# Redesigning a minibinder against a four helix bundle protein

The target was a four helix bundle protein from a Verrucomicrobiota bacterium.

Target sequence: MKTKGTATALLGGLMEPLGRCLTTASAREILAVRADDSSRRRVEELADKCNSGTLSPEERAEYQLWVEVGDCVALLQAKARRYLADQPAA

Starting binder sequence: MSFVEEFAERLEELLDEIEEEYPNIELEVGFTEESENLVEVTIRIEDKKSGVTKGLPMFVDSLETLERHLEVIRDLVEYHIDEIEEAQ

The predicted pose of the binder on its target:
Amino acid sequence: MKTKGTATALLGGLMEPLGRCLTTASAREILAVRADDSSRRRVEELADKCNSGTLSPEERAEYQLWVEVGDCVALLQAKARRYLADQPAA
Amino acid sequence: MSFVEEFAERLEELLDEIEEEYPNIELEVGFTEESENLVEVTIRIEDKKSGVTKGLPMFVDSLETLERHLEVIRDLVEYHIDEIEEAQ
Repeated sequence: MKTKGTATALLGGLMEPLGRCLTTASAREILAVRADDSSRRRVEELADKCNSGTLSPEERAEYQLWVEVGDCVALLQAKARRYLADQPAA
Repeated sequence: MSFVEEFAERLEELLDEIEEEYPNIELEVGFTEESENLVEVTIRIEDKKSGVTKGLPMFVDSLETLERHLEVIRDLVEYHIDEIEEAQ
């Protein structure tokens, strides 16, 4: 499949359909999602290597994947927060 | 104009708009890597009141609509600003 674009941009295009799936409960659950400690440490290690120019080609692909996954999660969380903010008081 | 140059101009305009909405926040952008079809962008978010900083890396390509990329970036930056301010 020749789909162009980053994962976050592709997910951005799906946000309207996904937003229709949100409820107050599911939006709160999405906002609670956190990466585990080992994932955070690995991403920090790869980011340090990126800054020092020492990423291997395989590590570069891994870093891009982690960055895109993290951005996708944050984008869902941003939409969940907007959903909750838009809910009527009653 | 190359896609990187056009993107950079529009991104700076967007970040200026966000800084107007969040007077305690300073935003800077750096481009850390470039290939034919992919650029890594890092947006540095600083809360001037607390001194807290956060780096927000993301990957952008030239093949997506510019407006969609900017919408995604706005949502992500504002979300992280809100998290920084809420943690204070």

All structures and binding effects described here were predicted by computation, and none was measured in a laboratory.

## Candidate 1

The binder received E33N in strand 1 and E64K in a loop. Neither glutamate had held a steady contact with the target. The candidate came out behind the starting design in the prediction, so the start remained the incumbent. The new binder could not be placed reliably on the target, and no lost contact explained why.

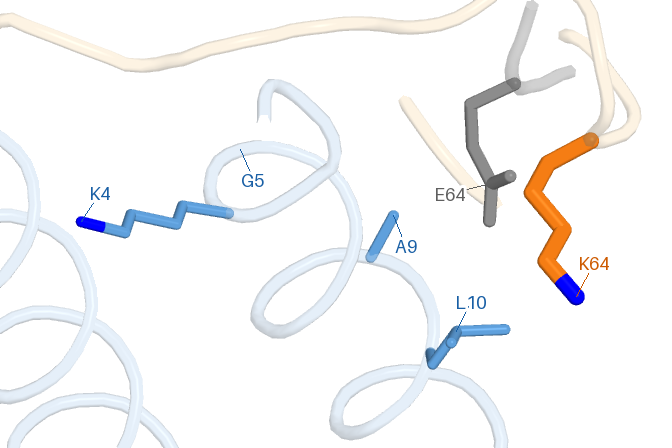
Binder replacement E64K, with the old side chain in gray, the new one in orange and target residues K4, G5, A9 and L10 in blue. Dashes in these pictures mark polar contacts in a single prediction; only those that persist from model to model count as bonds in the text.

## Candidate 2

The loop replacement E64I was combined with V72I and E83R in helix 2. Binder V72 had rested against target L75, binder E83 had grazed target R81, and the loop glutamate had no steady partner. In the prediction, this set fell behind the incumbent. No dependable pose emerged. An arginine might have repelled target R81, or isoleucine might have crowded target L75, but neither effect was isolated.

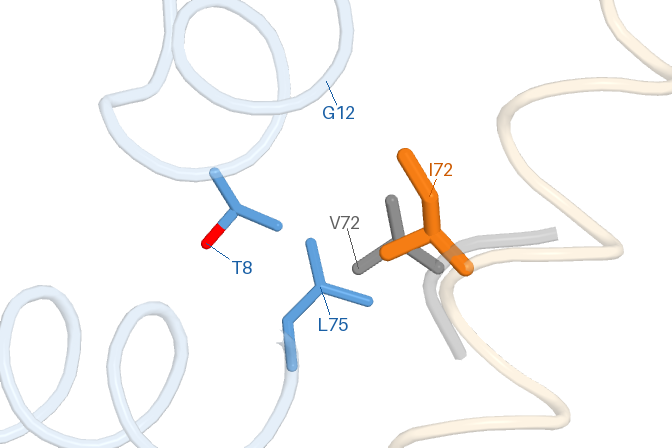
Binder replacement V72I beside target T8, G12 and L75.

## Candidate 3

E40H in strand 2 was paired with Y79F in helix 2. Binder E40 had only brushed target C50 and Y63, while binder Y79 had hydrogen-bonded to target Q77 and packed against Q77, A78 and R81. The pair came out ahead in the prediction and became the incumbent.

Binder H40 kept the same faint contacts. Binder F79 gave up the hydrogen bond, retained the packing and also reached target L31 and A74. Removing the hydroxyl plausibly let the ring settle against these nonpolar side chains, although the histidine may have contributed too.

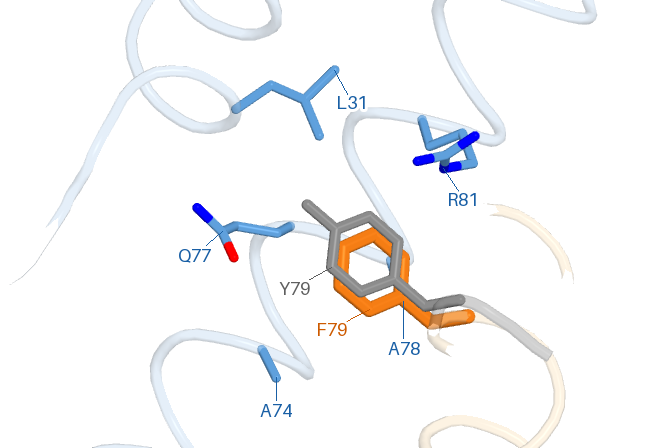
Binder replacement Y79F among target L31, A74, Q77, A78 and R81.

## Candidate 4

R68H and L76F both lay in the binder's helix 2. In the incumbent, the arginine had skimmed target A9, and the leucine had packed against target D71, A74 and L75. The prediction put the candidate far behind, with no trustworthy pose. A rigid ring may have been too bulky for the leucine's place against the target helix, though R68H could also have been responsible.

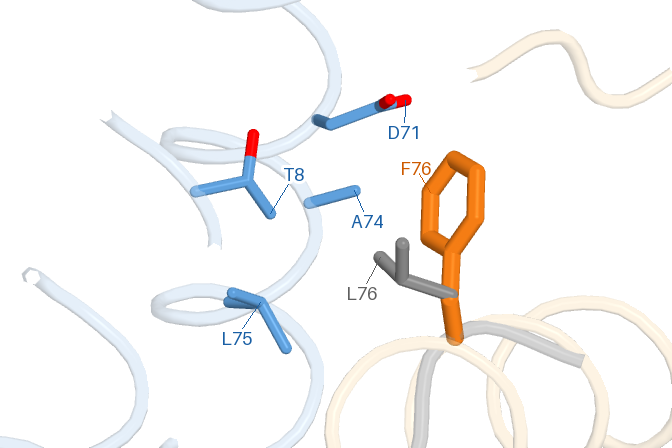
Binder replacement L76F, laid onto the earlier design's pose, with target T8, D71, A74 and L75.

## Candidate 5

This candidate carried F59A, E64Q and R68T. Binder F59, in strand 3, had lain against target Y63, Q64 and V67. Binder E64 had formed a salt bridge with target K4 in this incumbent, and binder R68 had lightly touched target A9. The trio came out far behind in the prediction and was dropped. Its position on the target was uncertain. Alanine removed a broad packing surface and glutamine removed the bridge's negative charge, so either could have mattered.

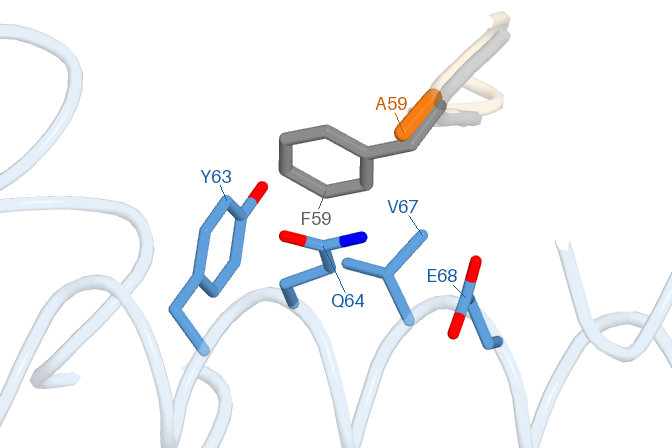
Binder replacement F59A, superimposed on the earlier pose, with target Y63, Q64, V67 and E68.

## Candidate 6

P57L and F59Y altered the binder's strand 3, where the proline had touched target V67 and the phenylalanine had covered target Y63, Q64 and V67. The incumbent stayed, as the pair landed far behind in the prediction. No reliable complex was obtained. The added hydroxyl may have been costly to bury, or losing proline's backbone constraint may have reshaped the strand.

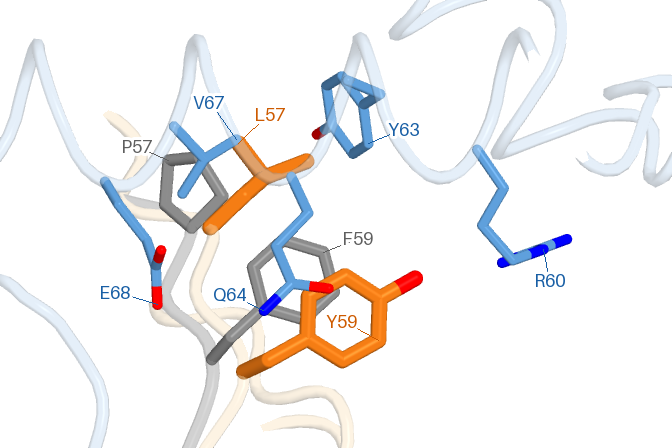
Binder replacements F59Y and P57L, laid onto the earlier pose, with target R60, Y63, Q64, V67 and E68.

## Candidate 7

L76Y came with F79Y, a return to the starting residue. Binder L76 had contacted target D71, A74 and L75, and binder F79 had spanned target L31, A74, Q77, A78 and R81. Together they came out far behind in the prediction, without a credible pose. Tyrosine at position 79 had been compatible with the starting interface, so crowding at position 76 seemed the likelier cause, in keeping with candidate 4.

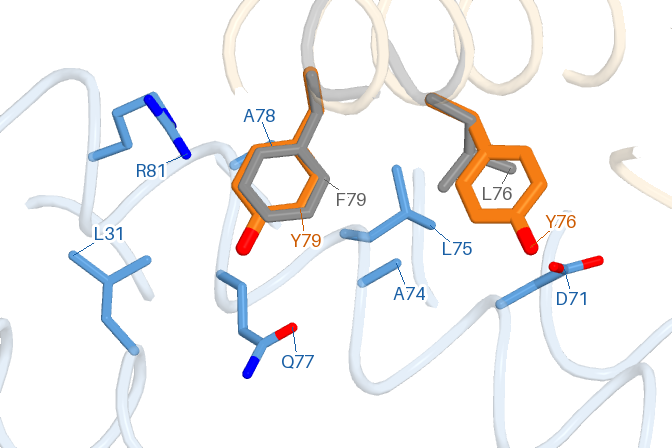
Binder replacements F79Y and L76Y, overlaid on the earlier pose, with target L31, D71, A74, L75, Q77, A78 and R81.

## Candidate 8

F59A and E64A shortened the binder side chains that had met the target's Y63, Q64 and V67 patch and its K4, respectively. The prediction left this candidate far behind the incumbent. Its contacts could not be assigned with confidence. Stripping away both the aromatic packing and the salt bridge probably left too little to hold this side of the binder in place.

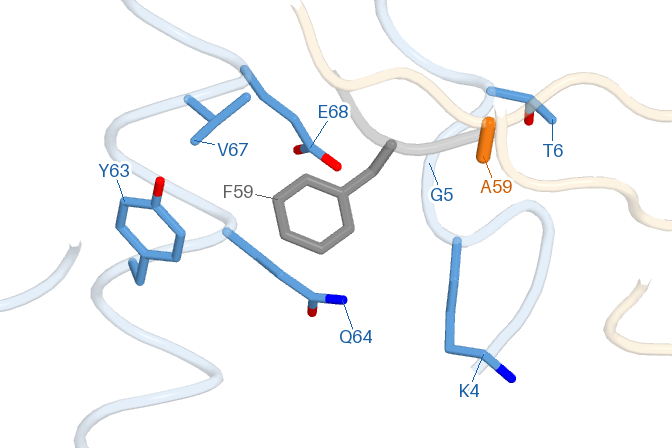
Binder replacement F59A with target K4, G5, T6, Y63, Q64, V67 and E68.

## Candidate 9

E36K changed a binder loop residue with no lasting target contact, and F59I changed the ring lying on target Y63, Q64 and V67. This pair finished far behind in the prediction and gave no dependable pose. Isoleucine is hydrophobic but branched near the backbone, so the result suggested that the patch needed phenylalanine's flat shape and reach. An effect of the charge reversal could not be excluded.

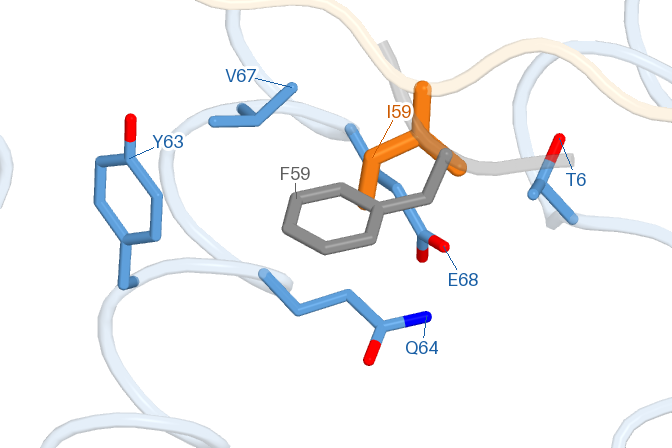
Binder replacement F59I near target T6, Y63, Q64, V67 and E68.

## Candidate 10

The binder's helix 2 received V72T, F79S and E83Y. The valine had packed against target L75, the phenylalanine against target L31, A74, Q77, A78 and R81, and the glutamate had formed a salt bridge with target R81. The candidate came out behind in the prediction and was not kept.

Binder T72 still met target L75, but binder S79 reached only target A78, and binder Y83 merely grazed target R34 and R81. The shrunken packing surface and the missing charge pair were the likely costs.

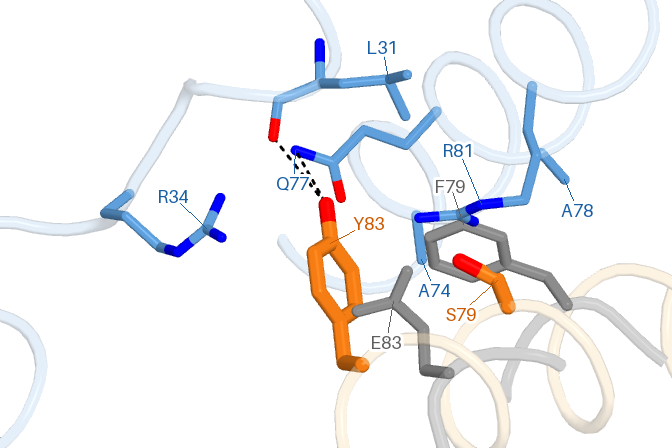
Binder replacements F79S and E83Y with target L31, R34, A74, Q77, A78 and R81.

## Candidate 11

E34M, N37E and D75E were made together. Binder E34, in strand 1, had formed a salt bridge with target R60. Binder N37 had no steady partner, and binder D75 had just reached target L75 and A78. The candidate came out about level in the prediction, so the incumbent stayed.

Binder M34 packed against target R60 and hydrogen-bonded to it through the binder backbone, while binder E37 remained free. Binder E75 formed a salt bridge with target R82, and binder H40 gained a hydrogen bond to target Y63. These gains may simply have offset the lost bridge.

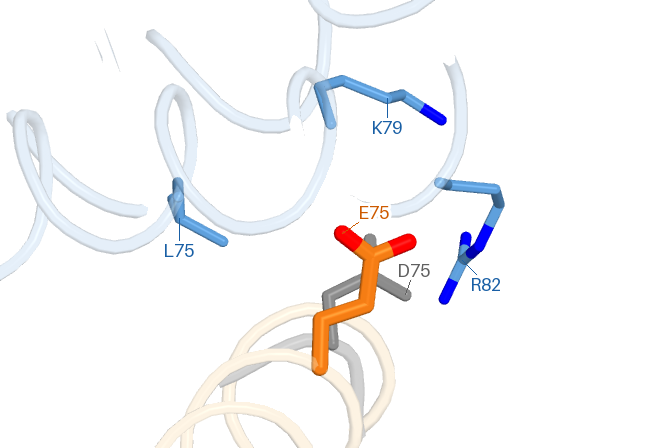
Binder replacement D75E beside target L75, K79 and R82.

## Candidate 12

E64L replaced the binder's salt-bridge partner for target K4, and H80N replaced a helix 2 residue in faint contact with target A74. The prediction had the candidate roughly even with the incumbent, and neither replacement was retained. Binder L64 packed against target A9, binder L63 picked up target T3, and binder N80 made no steady contact. New packing apparently compensated, suggesting that the bridge was dispensable.

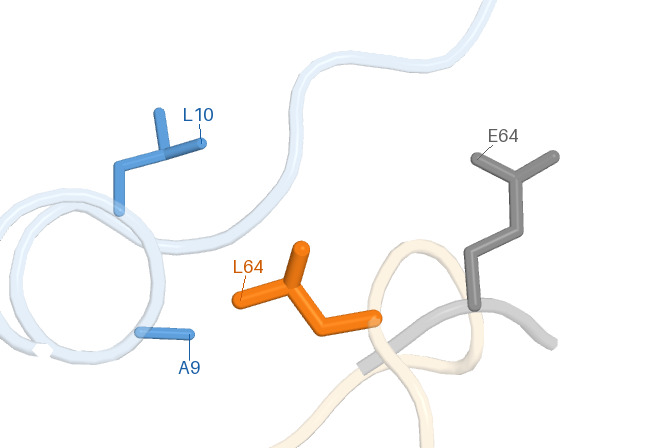
Binder replacement E64L with target A9 and L10, the old binder laid onto the new pose.

## Candidate 13

D61S and E64N exchanged acidic binder residues for neutral polar ones. The aspartate, in strand 3, had touched target G5 and hydrogen-bonded to its backbone, while the glutamate had paired with target K4. This candidate came out ahead in the prediction, and both replacements were carried forward.

Binder S61 kept only the packing against target G5. Binder N64 lay against target G5 and A9 and hydrogen-bonded to the backbone of target T6. Elsewhere, the backbone of binder F79 gained a hydrogen bond to target R81. Short polar side chains may have suited the exposed backbone of this target loop, though their separate contributions were unresolved.

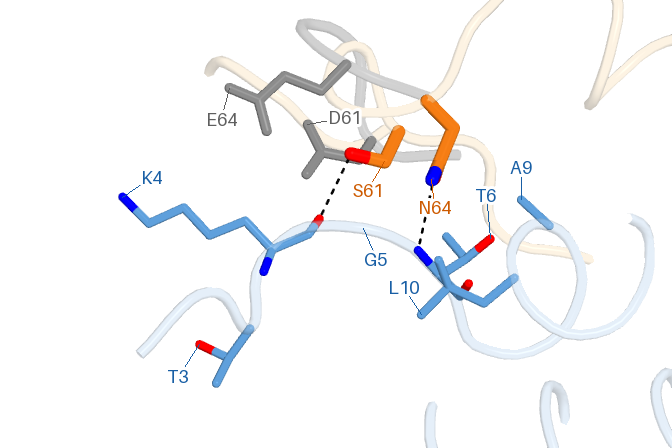
Binder replacements E64N and D61S with target T3, K4, G5, T6, A9 and L10.

## Candidate 14

The replacements were F59M, N64R and E86K. Binder F59 had covered target Y63, Q64 and V67, binder N64 had engaged target G5, T6 and A9, and binder E86, in helix 2, had formed a salt bridge with target R81. In the prediction the set fell far behind the incumbent, and no pose was reliable. Possible causes included the lost ring, a long cation at the target loop, and a lysine facing the positive target R81.

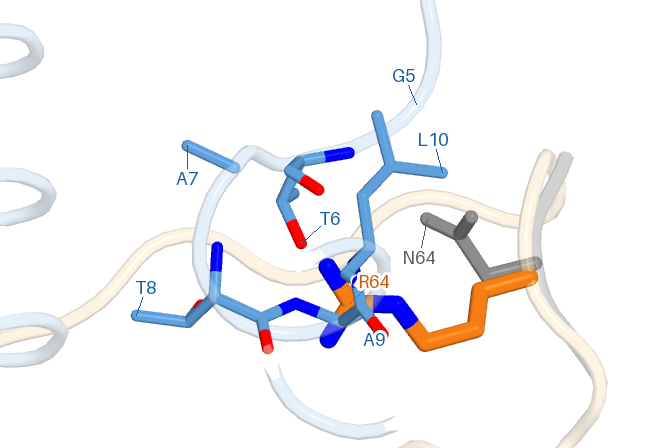
Binder replacement N64R, laid onto the earlier pose, with target G5, T6, A7, T8, A9 and L10.

## Candidate 15

V4G in helix 1 and T32Q in strand 1 accompanied the loop replacement L63E. Of the old binder residues, only the leucine had a steady contact, against target K4. The prediction placed this candidate ahead, making it the incumbent.

Binder E63 kept that packing and added a hydrogen bond to the backbone of target K4, while binder G4 and Q32 stayed out of the interface. A carboxylate can accept a backbone hydrogen bond where leucine cannot, which offered a plausible, though not isolated, explanation.

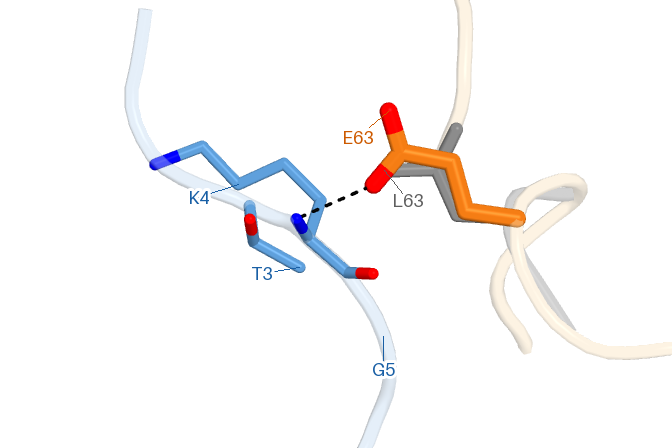
Binder replacement L63E beside target T3, K4 and G5.

## Candidate 16

V39F in strand 2 was paired with M58V in strand 3. Binder V39 had no steady target contact, and binder M58 had only skimmed target V67 and D71. The pair came out ahead in the prediction and was kept.

Contacts at both positions were unchanged, but binder F59 extended its packing to target E68, and binder D75 lost packing against target L75. Direct contacts did not explain the gain, which may have reflected repacking within the binder.

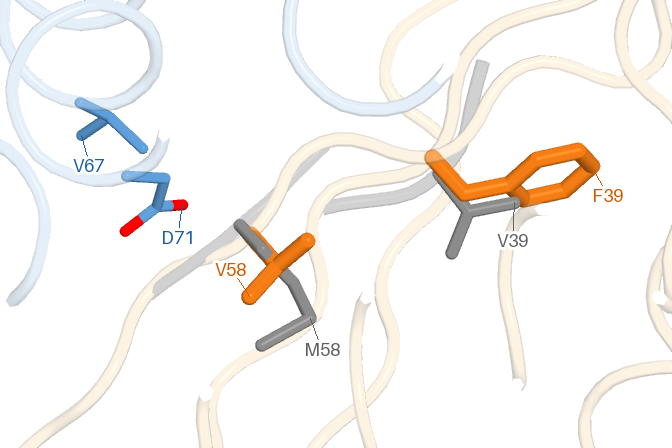
Binder replacements M58V and V39F with target V67 and D71.

## Candidate 17

V58D was combined with H69T in helix 2. Binder V58 had lightly touched target V67 and D71, as binder H69 had target T6 and A9. The candidate came out far behind in the prediction and was discarded.

Binder D58 sat close to the like-charged target D71, and binder T69 had no steady contact. Binder F59 lost target E68, binder S61 lost target G5, and binder N64 lost its hydrogen bond to target T6. Charge repulsion may have displaced the strand and its adjoining loop, though H69T could have shared the blame.

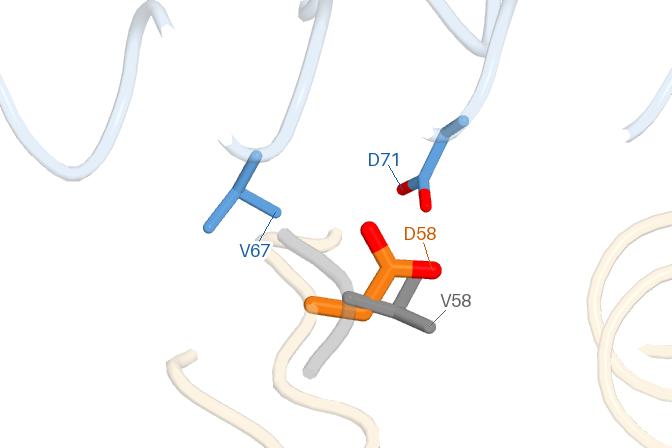
Binder replacement V58D beside target V67 and D71.

## The final design

Candidate 16 was the best overall and came out far ahead of the start in the prediction, with a confidently modelled interface. It carried V4G, T32Q, V39F, E40H, M58V, D61S, L63E, E64N and Y79F.

Final binder sequence: MSFGEEFAERLEELLDEIEEEYPNIELEVGFQEESENLFHVTIRIEDKKSGVTKGLPVFVSSENTLERHLEVIRDLVEFHIDEIEEAQ

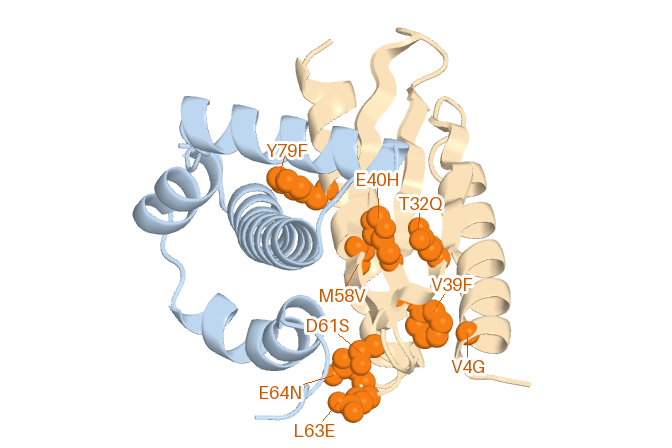
The whole final complex, with the target in pale blue, the binder in pale orange and the side chains that differ from the start as orange spheres.

## What the target wanted from a binder

The predictions favored closely fitted nonpolar side chains against the target's helices. In strand 3, binder F59 covered target Y63, Q64, V67 and E68, with binder P57 also on target V67. In helix 2, binder V72 and L76 gathered around target L75, and binder F79 lay across target A74, Q77, A78 and R81.

Around this core, the favored design offered acids to the target's arginines: binder E34 to target R60, binder D75 to target R82, and binder E83 and E86 to target R81. At the target's N-terminal loop, the predictions preferred polar residues, with binder S61 against target G5, and binder E63 and N64 hydrogen-bonded to the backbone of target G5 and T6, respectively.

Candidates fared poorly when they replaced binder F59, put an aromatic ring at position 76 or serine at 79, placed positive charge at 64, 83 or 86, or set an acid at 58 beside target D71. Because every candidate combined replacements, these were patterns in the predictions rather than isolated effects.